Substitutions in a minibinder against a Klebsiella S24 family peptidase

The target is an S24 family peptidase from Klebsiella.

Target sequence: MNTGGEHEAKVQSRNSASDTFRVDVLDLTVSAGPGIINNEFIEVLRSVEYSESDARQMFNGRKADQIRIINVRGDSMSGTIEPGDLLFVDISVQRFDGDGIYAFLYDETAHVKRLQMMKDKLIVISDNKTYVPWEPIEKDEMNRVFVFGKVIGSMPQTYRKHG

Starting binder sequence: QNVFEFKLPKSALLILLMLFGKEAREEVKEIYKKDPNAKAEISWDGKEIIVTSKGEKYLFKRN

Backbone model:
Amino acid sequence: MNTGGEHEAKVQSRNSASDTFRVDVLDLTVSAGPGIINNEFIEVLRSVEYSESDARQMFNGRKADQIRIINVRGDSMSGTIEPGDLLFVDISVQRFDGDGIYAFLYDETAHVKRLQMMKDKLIVISDNKTYVPWEPIEKDEMNRVFVFGKVIGSMPQTYRKHG
Amino acid sequence: QNVFEFKLPKSALLILLMLFGKEAREEVKEIYKKDPNAKAEISWDGKEIIVTSKGEKYLFKRN
């Protein structure tokens, strides 16, 4: 380094450290059931590091800063996402971009559901078929839906004590 | 041509600010602390948030 006087932020040093794929876990919960109101500013609880090999398989080329880990409760997505699973969410997705599982707000409550576009109606699907289907969300009601991410994966969170 | 800016309830704002970086989150937090009735709107592409407080507009952008 032959330049003096240039102030480089430590942030640029972190770009070198991004060879370790670090994903933030948020204190945010979505509901596979009745919605949950989150009224407080969301904080990062911790970070999880993944090898580049694991990240490639899990996140399909997405950058670490696109991905957040959040919590789920409720069983309306059981069979696909179980209560207590960790959700991996691509938070760079902020609108419907094809059929899939989404984290979204509906009238200020947070949900996780399968969304499907059917002509000009948004179909909200619970994978647990014991749940009553939502009324389709009509085109003129789409402003009640605020997508904040697309679910790209989930992971069971099970601890068994052996000692 | 109308730019669609969706009204953004506070709960949505809190989540979406995670995309805008820590400085933006802190600035918005201060605005709402001083004016709990502040309003927020987001651009169609999700890359711009406008917070309006007491007639003043505060623009936040992300890449």
């Amino acid at each position: 380094m032959n330049t003096g006087g240039e102030h480089e932020a430590k942030v640029q040093s972190r770009n070198s450290a991004s060879d370790t794929f670090r994903v933030d876990v948020l204190d945010l919960t979505v509901s596979a059931g009745p919605g949950i109101i989150n009224n407080e500013f969301i904080e990062v609880l911790r970070s999880v590091e993944y090898s580049e090999s694991d990240a490639r398989q899990m996140f399909n080329g997405r950058k670490a800063d696109q991905i957040r880990i959040i919590n789920v409760r409720g069983d309306s997505m059981s069979g696909t996402i179980e209560p207590g699973d960790l959700l991996f969410v691509d938070i760079s997705v902020q609108r419907f971009d094809g059929d899939g599982i989404y984290a979204f707000l509906y009238d200020e409550t947070a949900h996780v559901k399968r969304l499907q576009m059917m002509k000009d109606k948004l179909i909200v699907i619970s994978d647990n078929k014991t749940y009553v289907p939502w009324e389709p969300i009509e085109k003129d009601e789409m402003n009640r839906v605020f997508v904040f991410g697309k679910v790209i994966g989930s992971m069971p969170q099970t601890y068994r004590k052996h000692g | 041509q109308n730019v669609f800016e969706f009204k953004l309830p506070k709960s949505a704002l809190l989540i979406l600010l995670m995309l805008f970086g820590k400085e933006a989150r802190e600035e918005v937090k201060e605005i709402y602390k001083k004016d709990p009735n502040a309003k927020a709107e987001i651009s169609w592409d999700g890359k711009e948030i406008i917070v309006t407080s007491k007639g003043e507009k505060y623009l936040f952008k992300r890449n």

Every structure and binding outcome described here comes from computation, not from experimental measurement.

(1) The binder is altered by L14N+L17V+K22R+D45N. Its predicted grip on the target is thereby tightened. The starting design has no reliably modelled placement, whereas the variant sets its first helix against a target loop. N14 hydrogen-bonds to the backbone of target N38 and E40 and pairs main chain to main chain with target I42, while V17 rests against target F41. R22 and N45 make no lasting contact. The amide of N14 plausibly anchors the helix as leucine cannot, although it is not tested alone. All four substitutions are carried forward.

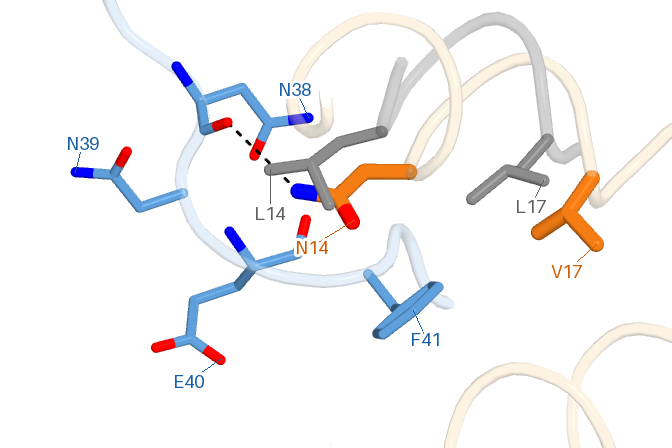
L14N and L17V beside target N38, N39, E40 and F41, with old side chains in gray, new ones in orange and target residues in blue. These views use one predicted model apiece and draw its polar contacts as dashes; only those that persist from model to model count as bonds in the text.

(2) The binder with L19Y+E27P+I50V+F60R is predicted to underperform the running best by a wide margin and can no longer be placed reliably. Beforehand, L19 in the first helix lies against target I91 and Q94, F60 and, faintly, E27 touch target A9, and I50 is away from the interface. Tyrosine may crowd position 19, or proline may disrupt the second helix.

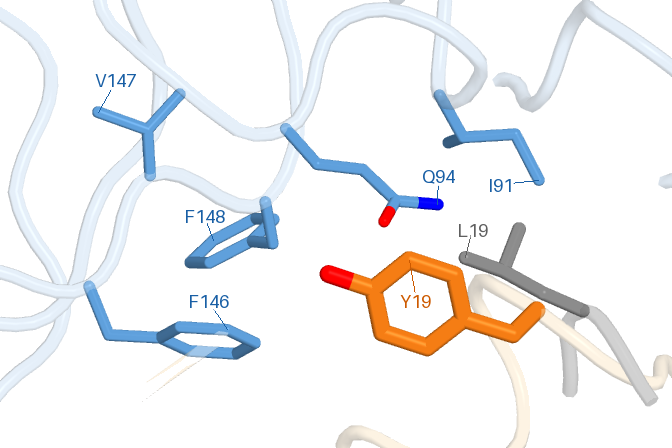
L19Y with target I91, Q94, F146, V147 and F148.

(3) This binder carrying Y32H+I50G falls short of the running best in predicted binding, and its docking becomes uncertain. Y32, in the second helix, only grazes target F41 beforehand, and I50 has no regular target contact. Glycine in the third strand could weaken the binder's own fold, but the contacts do not establish a cause.

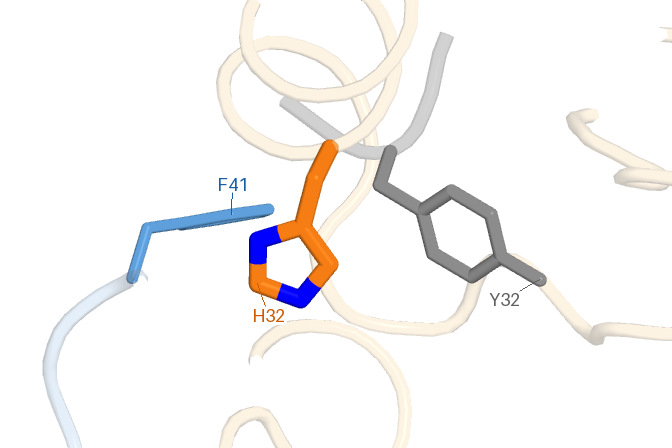
Y32H with target F41.

(4) The M18I+W44R variant is expected to leave the binder better able to bind the target. In the first helix, M18 touches only target I42, whereas I18 also reaches target L26 and F148 and forms a main-chain hydrogen bond to target R68. Binder N14 gains a bond to the backbone of target F41. These additions apparently outweigh the lost contacts of binder W44 with target R95 and binder L8 with target F146. Branched isoleucine may fit this hydrophobic patch more snugly than methionine. Both substitutions are kept.

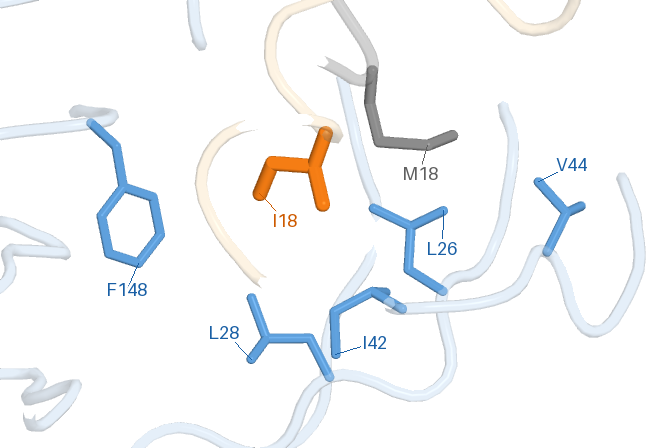
M18I among target L26, L28, I42, V44 and F148.

(5) Predicted binding is examined for K10V+I42Y, and the result is a large loss relative to the running best. Binder K10 lies against target F41, which the shorter valine fails to reach. On the binder's second strand, Y42 touches target F146 just as isoleucine does. Binder N14 loses its backbone bonds to target F41 and I42, suggesting that the first helix is less well seated.

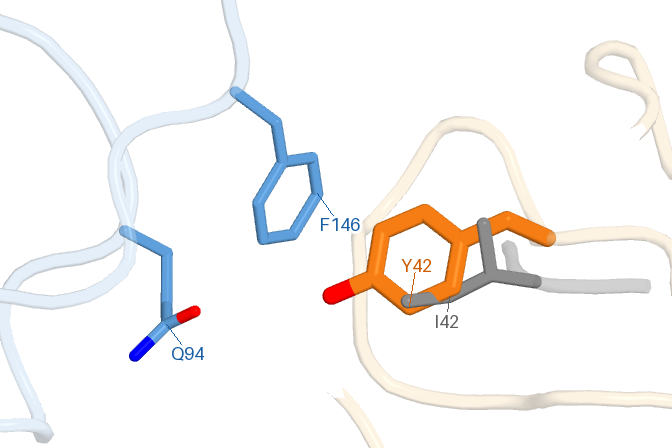
Binder I42Y with target Q94 and F146.

(6) Introducing N14K+K29N+N45S loosens the modelled grip on the target. K14 keeps the bonds to target N39 and I42 but not those to the backbone of target N38 and F41. N29, in the second helix, still touches target F41 but lacks the salt bridge from K29 to target E43, and S45 gives up a marginal contact with target Q94. The binder shifts, and new contacts from its I15 and R25 seem not to replace the lost polar links.

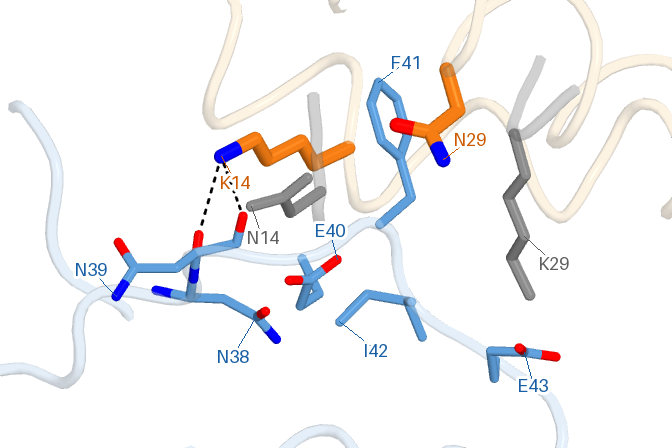
N14K and K29N along target N38, N39, E40, F41, I42 and E43.

(7) The binder with E23P+K29V+Y32F+R62K is computed to bind far less well than the running best, and no dependable complex emerges. The substitutions affect K29, which pairs with target E43, Y32, which leans on target F41, and R62, which hydrogen-bonds to target Q94. E23 has no target partner. Valine cannot form the salt bridge and proline may disturb the second helix, but their effects cannot be separated.

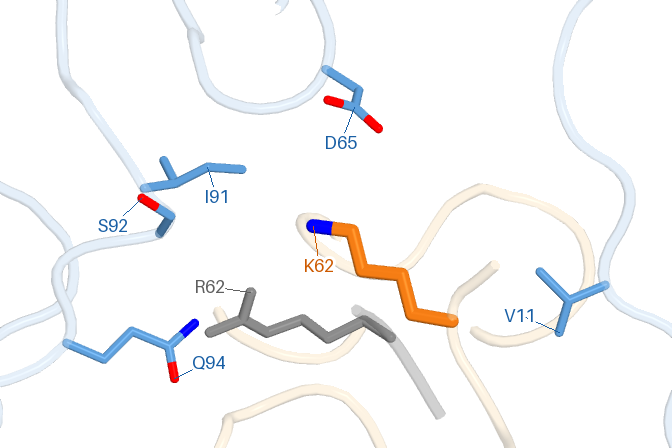
R62K near target V11, D65, I91, S92 and Q94.

(8) Carrying V28I+S43T, the binder outperforms the running best in predicted binding. Position 28, in the second helix, meets target F41 with either side chain, and T43 on the second strand adds a light touch on target F146. The contacts change little, though the extra methyl group of isoleucine may fill the space beside the target F41 ring more fully. Both substitutions are retained.

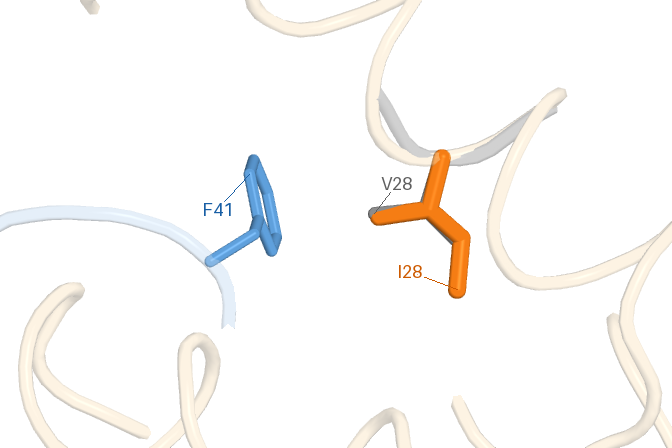
V28I against target F41.

(9) The N14L+I18M variant is expected to leave the binder much less able to bind the target. Both positions return to their starting residues. L14 still lies along target N39, E40 and F41, but the hydrogen bonds of N14 to this loop are gone. M18 remains in the hydrophobic patch, gaining target L28 and R68 as neighbors and losing target I42. The missing bonds are the likelier cause, since leucine has no polar side-chain group.

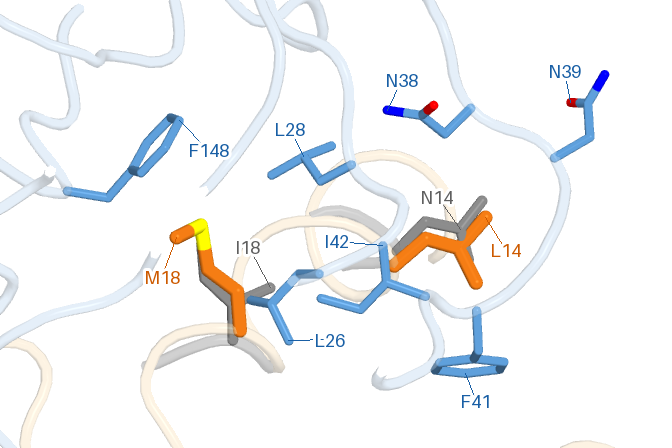
N14L and I18M with target L26, L28, N38, N39, F41, I42 and F148.

(10) For L19S+F20Y+K29R+Y32W, the result is a steep loss in predicted binding, with no trustworthy placement on the target. In the running best, L19 sits against target I91 and F148, the main chain of F20 bonds to target R68, and K29 and Y32 both touch target F41. Serine removes hydrophobic bulk at position 19 while the other three side chains grow, and any of these changes could spoil the fit.

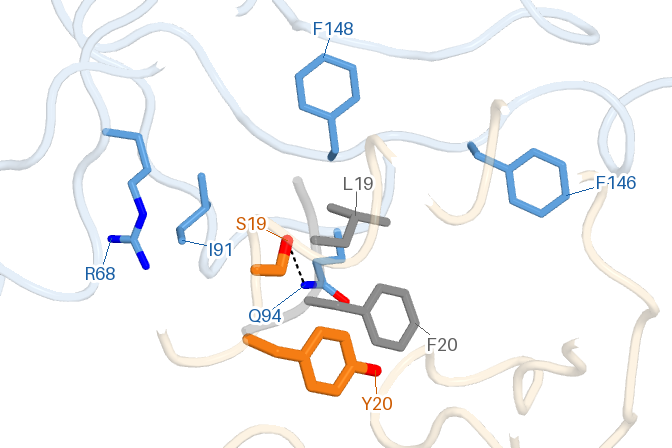
L19S and F20Y near target R68, I91, Q94, F146 and F148.

(11) The binder is altered by P9F+L13F. Its predicted grip is thereby greatly loosened. F9, just before the first helix, still meets target E108, and F13 still meets target F41. Binder S11 gains contacts with target N38 and E108, but K10 leaves target F41, and N14 loses its contact with target N38 and its bond to target F41. The larger rings may displace the start of the helix.

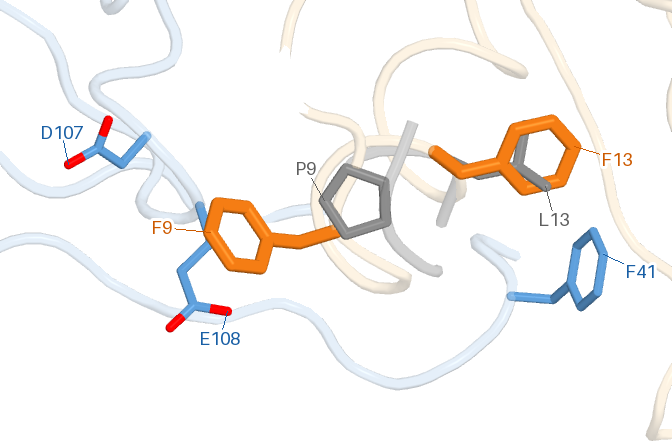
P9F and L13F with target F41, D107 and E108.

(12) The binder with K10F+N14L is predicted to trail the running best by a long way. F10 does not take over the contact of lysine with target F41, and L14 again lies on the target loop without hydrogen-bonding to it. Binder S11 loses its bond to target E108, and L13 leaves target F41. Added hydrophobicity seems a poor replacement for polar anchoring here.

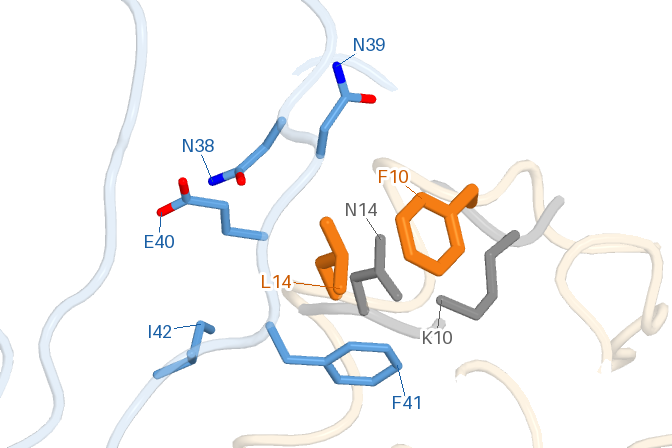
N14L and K10F beside target N38, N39, E40, F41 and I42.

(13) This binder carrying S11V+R25K+R44P+R62K underperforms the running best in modelled binding. V11 trades a hydrogen bond to target E108 for packing against that residue and target I37. K25 gives up the salt bridge to target D24 but bonds to target I42 and E43. P44 loses faint contacts, and K62 keeps the bond to target Q94 but not that to the backbone of target I91. Binder P9 and N14 also lose contacts, so no single cause stands out.

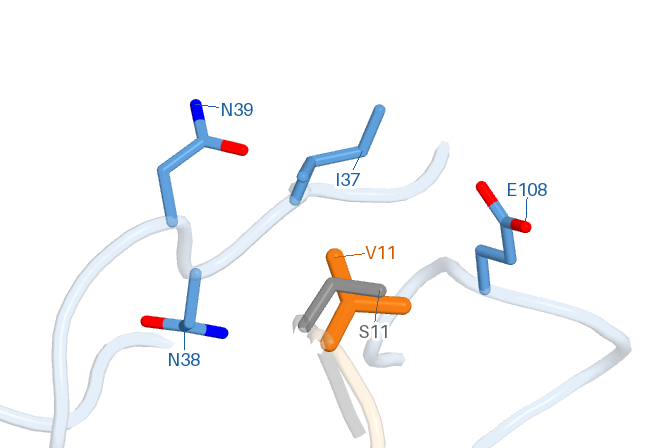
S11V with target I37, N38, N39 and E108.

(14) The Q1S+E5L+S11K variant is expected to make the binder better able to bind the target. Positions 1 and 5 stay clear of the interface. K11 replaces the serine hydrogen bond with packing against target I37 and E108, and its positive charge may suit that glutamate, although no salt bridge is seen. Binder V17 gains target I42 and I18 gains packing against target R68, while N14 loses its bond to target E40. All three substitutions are carried forward.

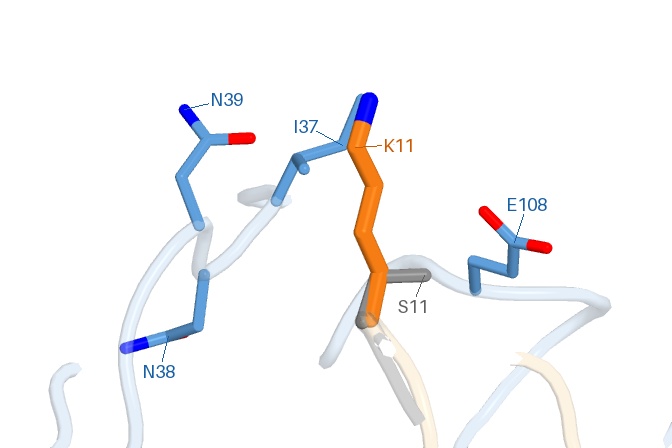
S11K with target I37, N38, N39 and E108.

(15) Predicted binding is examined for I28V+I50L, and the result is a large drop from the running best. V28 still touches target F41 and L50 stays off the interface, but the binder shifts. Its R25 gains a salt bridge to target E43, while P9 leaves target E108 and N14 loses contact with target N38 and its bond to target F41. The loss agrees with a preference for isoleucine at position 28, though L50 could also alter the fold.

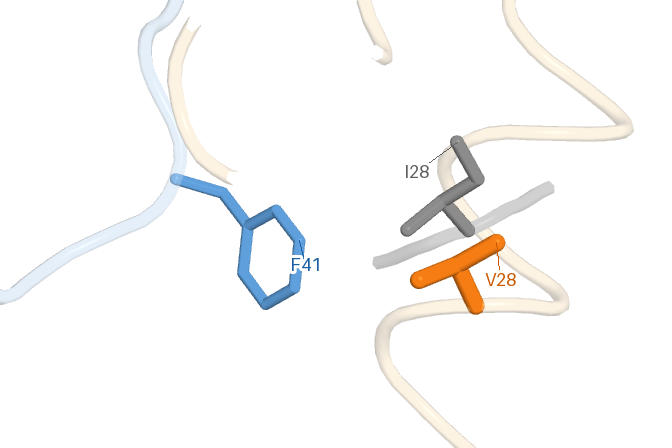
I28V against target F41.

(16) With N14L+R25M+I28V, the computed grip on the target is much weaker. L14 forfeits the hydrogen bonds to the target loop. M25 exchanges the salt bridge to target D24, and an unfavorable approach to target R68, for nonpolar contact with target I42 and V44. Binder positions 10, 17 and 28 all lose touch with target F41, suggesting that the cluster around this ring comes apart.

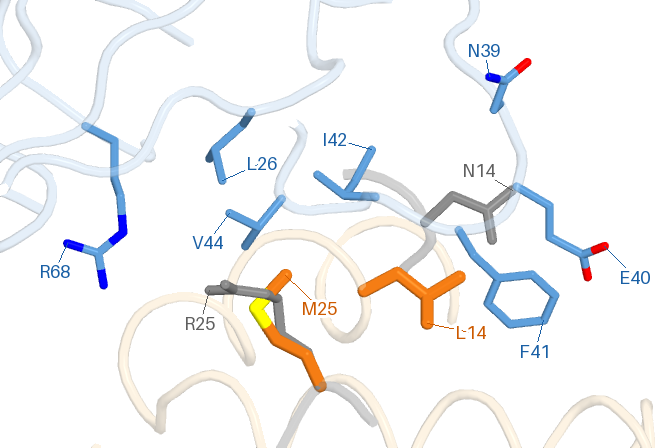
N14L and R25M among target L26, N39, E40, F41, I42, V44 and R68.

(17) The binder with R22Y+K47M is predicted to bind less well than the running best. At this stage R22, in the second helix, forms a salt bridge with target D24, hydrogen-bonds to target S47 and lies against target V44. Y22 does none of this, and position 47 has no contact either way. Binder N14, V17 and I18 also lose contacts. A long, positive side chain appears to suit the site beside target D24.

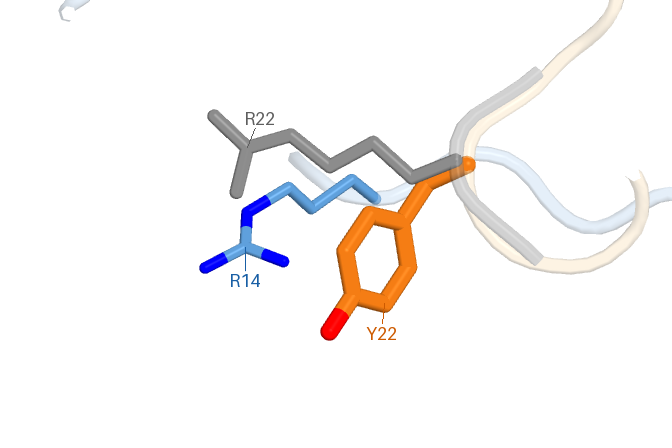
R22Y with target R14, the old binder laid onto the new pose.

(18) Carrying E26G+Y32F, the binder falls behind the running best in predicted binding. G26 removes a negative charge close to target E43, which would be expected to help, and F32 keeps the contact with target F41. Binder N14, however, loses its bond to target F41. The contacts at the substituted positions do not explain the result; glycine may destabilize the second helix, or the tyrosine hydroxyl may matter.

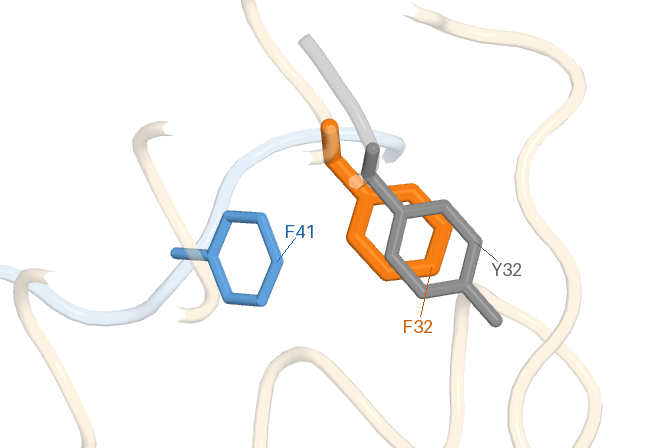
Y32F against target F41.

(19) The K11E+R62H variant is expected to leave the binder far less able to bind the target. E11 still lies against target I37 and E108, but now places one acid beside another. H62, near the C-terminus, bonds to target Q94 but no longer to the backbone of target I91. Binder V17 and I18 lose their contacts with target I42 and R68, respectively, and R22 loses its salt bridge. Charge repulsion and shorter reach may both contribute.

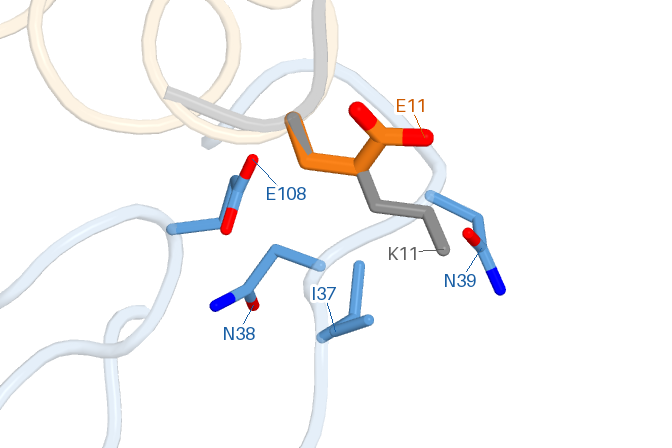
K11E with target I37, N38, N39 and E108.

The best design overall is variant 14, which combines Q1S+E5L+S11K+L14N+L17V+M18I+K22R+V28I+S43T+W44R+D45N. It is predicted to bind far better than the start, and its interface is modelled with confidence.

Final binder sequence: SNVFLFKLPKKALNILVILFGREAREEIKEIYKKDPNAKAEITRNGKEIIVTSKGEKYLFKRN

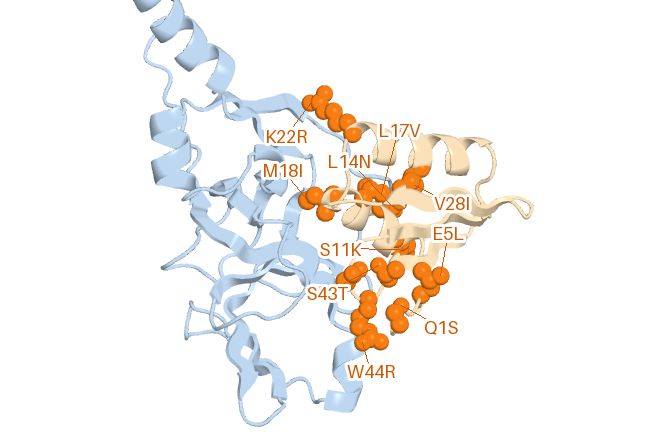
The whole final complex, with the target in pale blue, the binder in pale orange and side chains that differ from the start as orange spheres.

The predictions favor a first helix that hydrogen-bonds to the backbone of the target loop from N38 to I42, with asparagine at binder position 14. Every variant that replaces it fares worse, always alongside other substitutions. Target F41 is surrounded by binder K10, L13, N14, V17, I28, K29 and Y32, with isoleucine apparently preferable to valine at position 28. Aliphatic side chains at binder positions 15, 16, 18 and 19 cover the hydrophobic surface formed by target L26, L28, I91, L105, F146 and F148, with isoleucine favored at 18.

Around this core, the predictions favor long, positive side chains: binder K11 near target E108, R22 and R25 at target D24, K29 at target E43, and R62 reaching target Q94 and the backbone of target I91. They argue against leucine or lysine at binder position 14, an acid at 11, bulky rings at 9, 10 and 13, and proline or glycine within the second helix. Because no substitution is tested alone, each of these preferences remains an inference.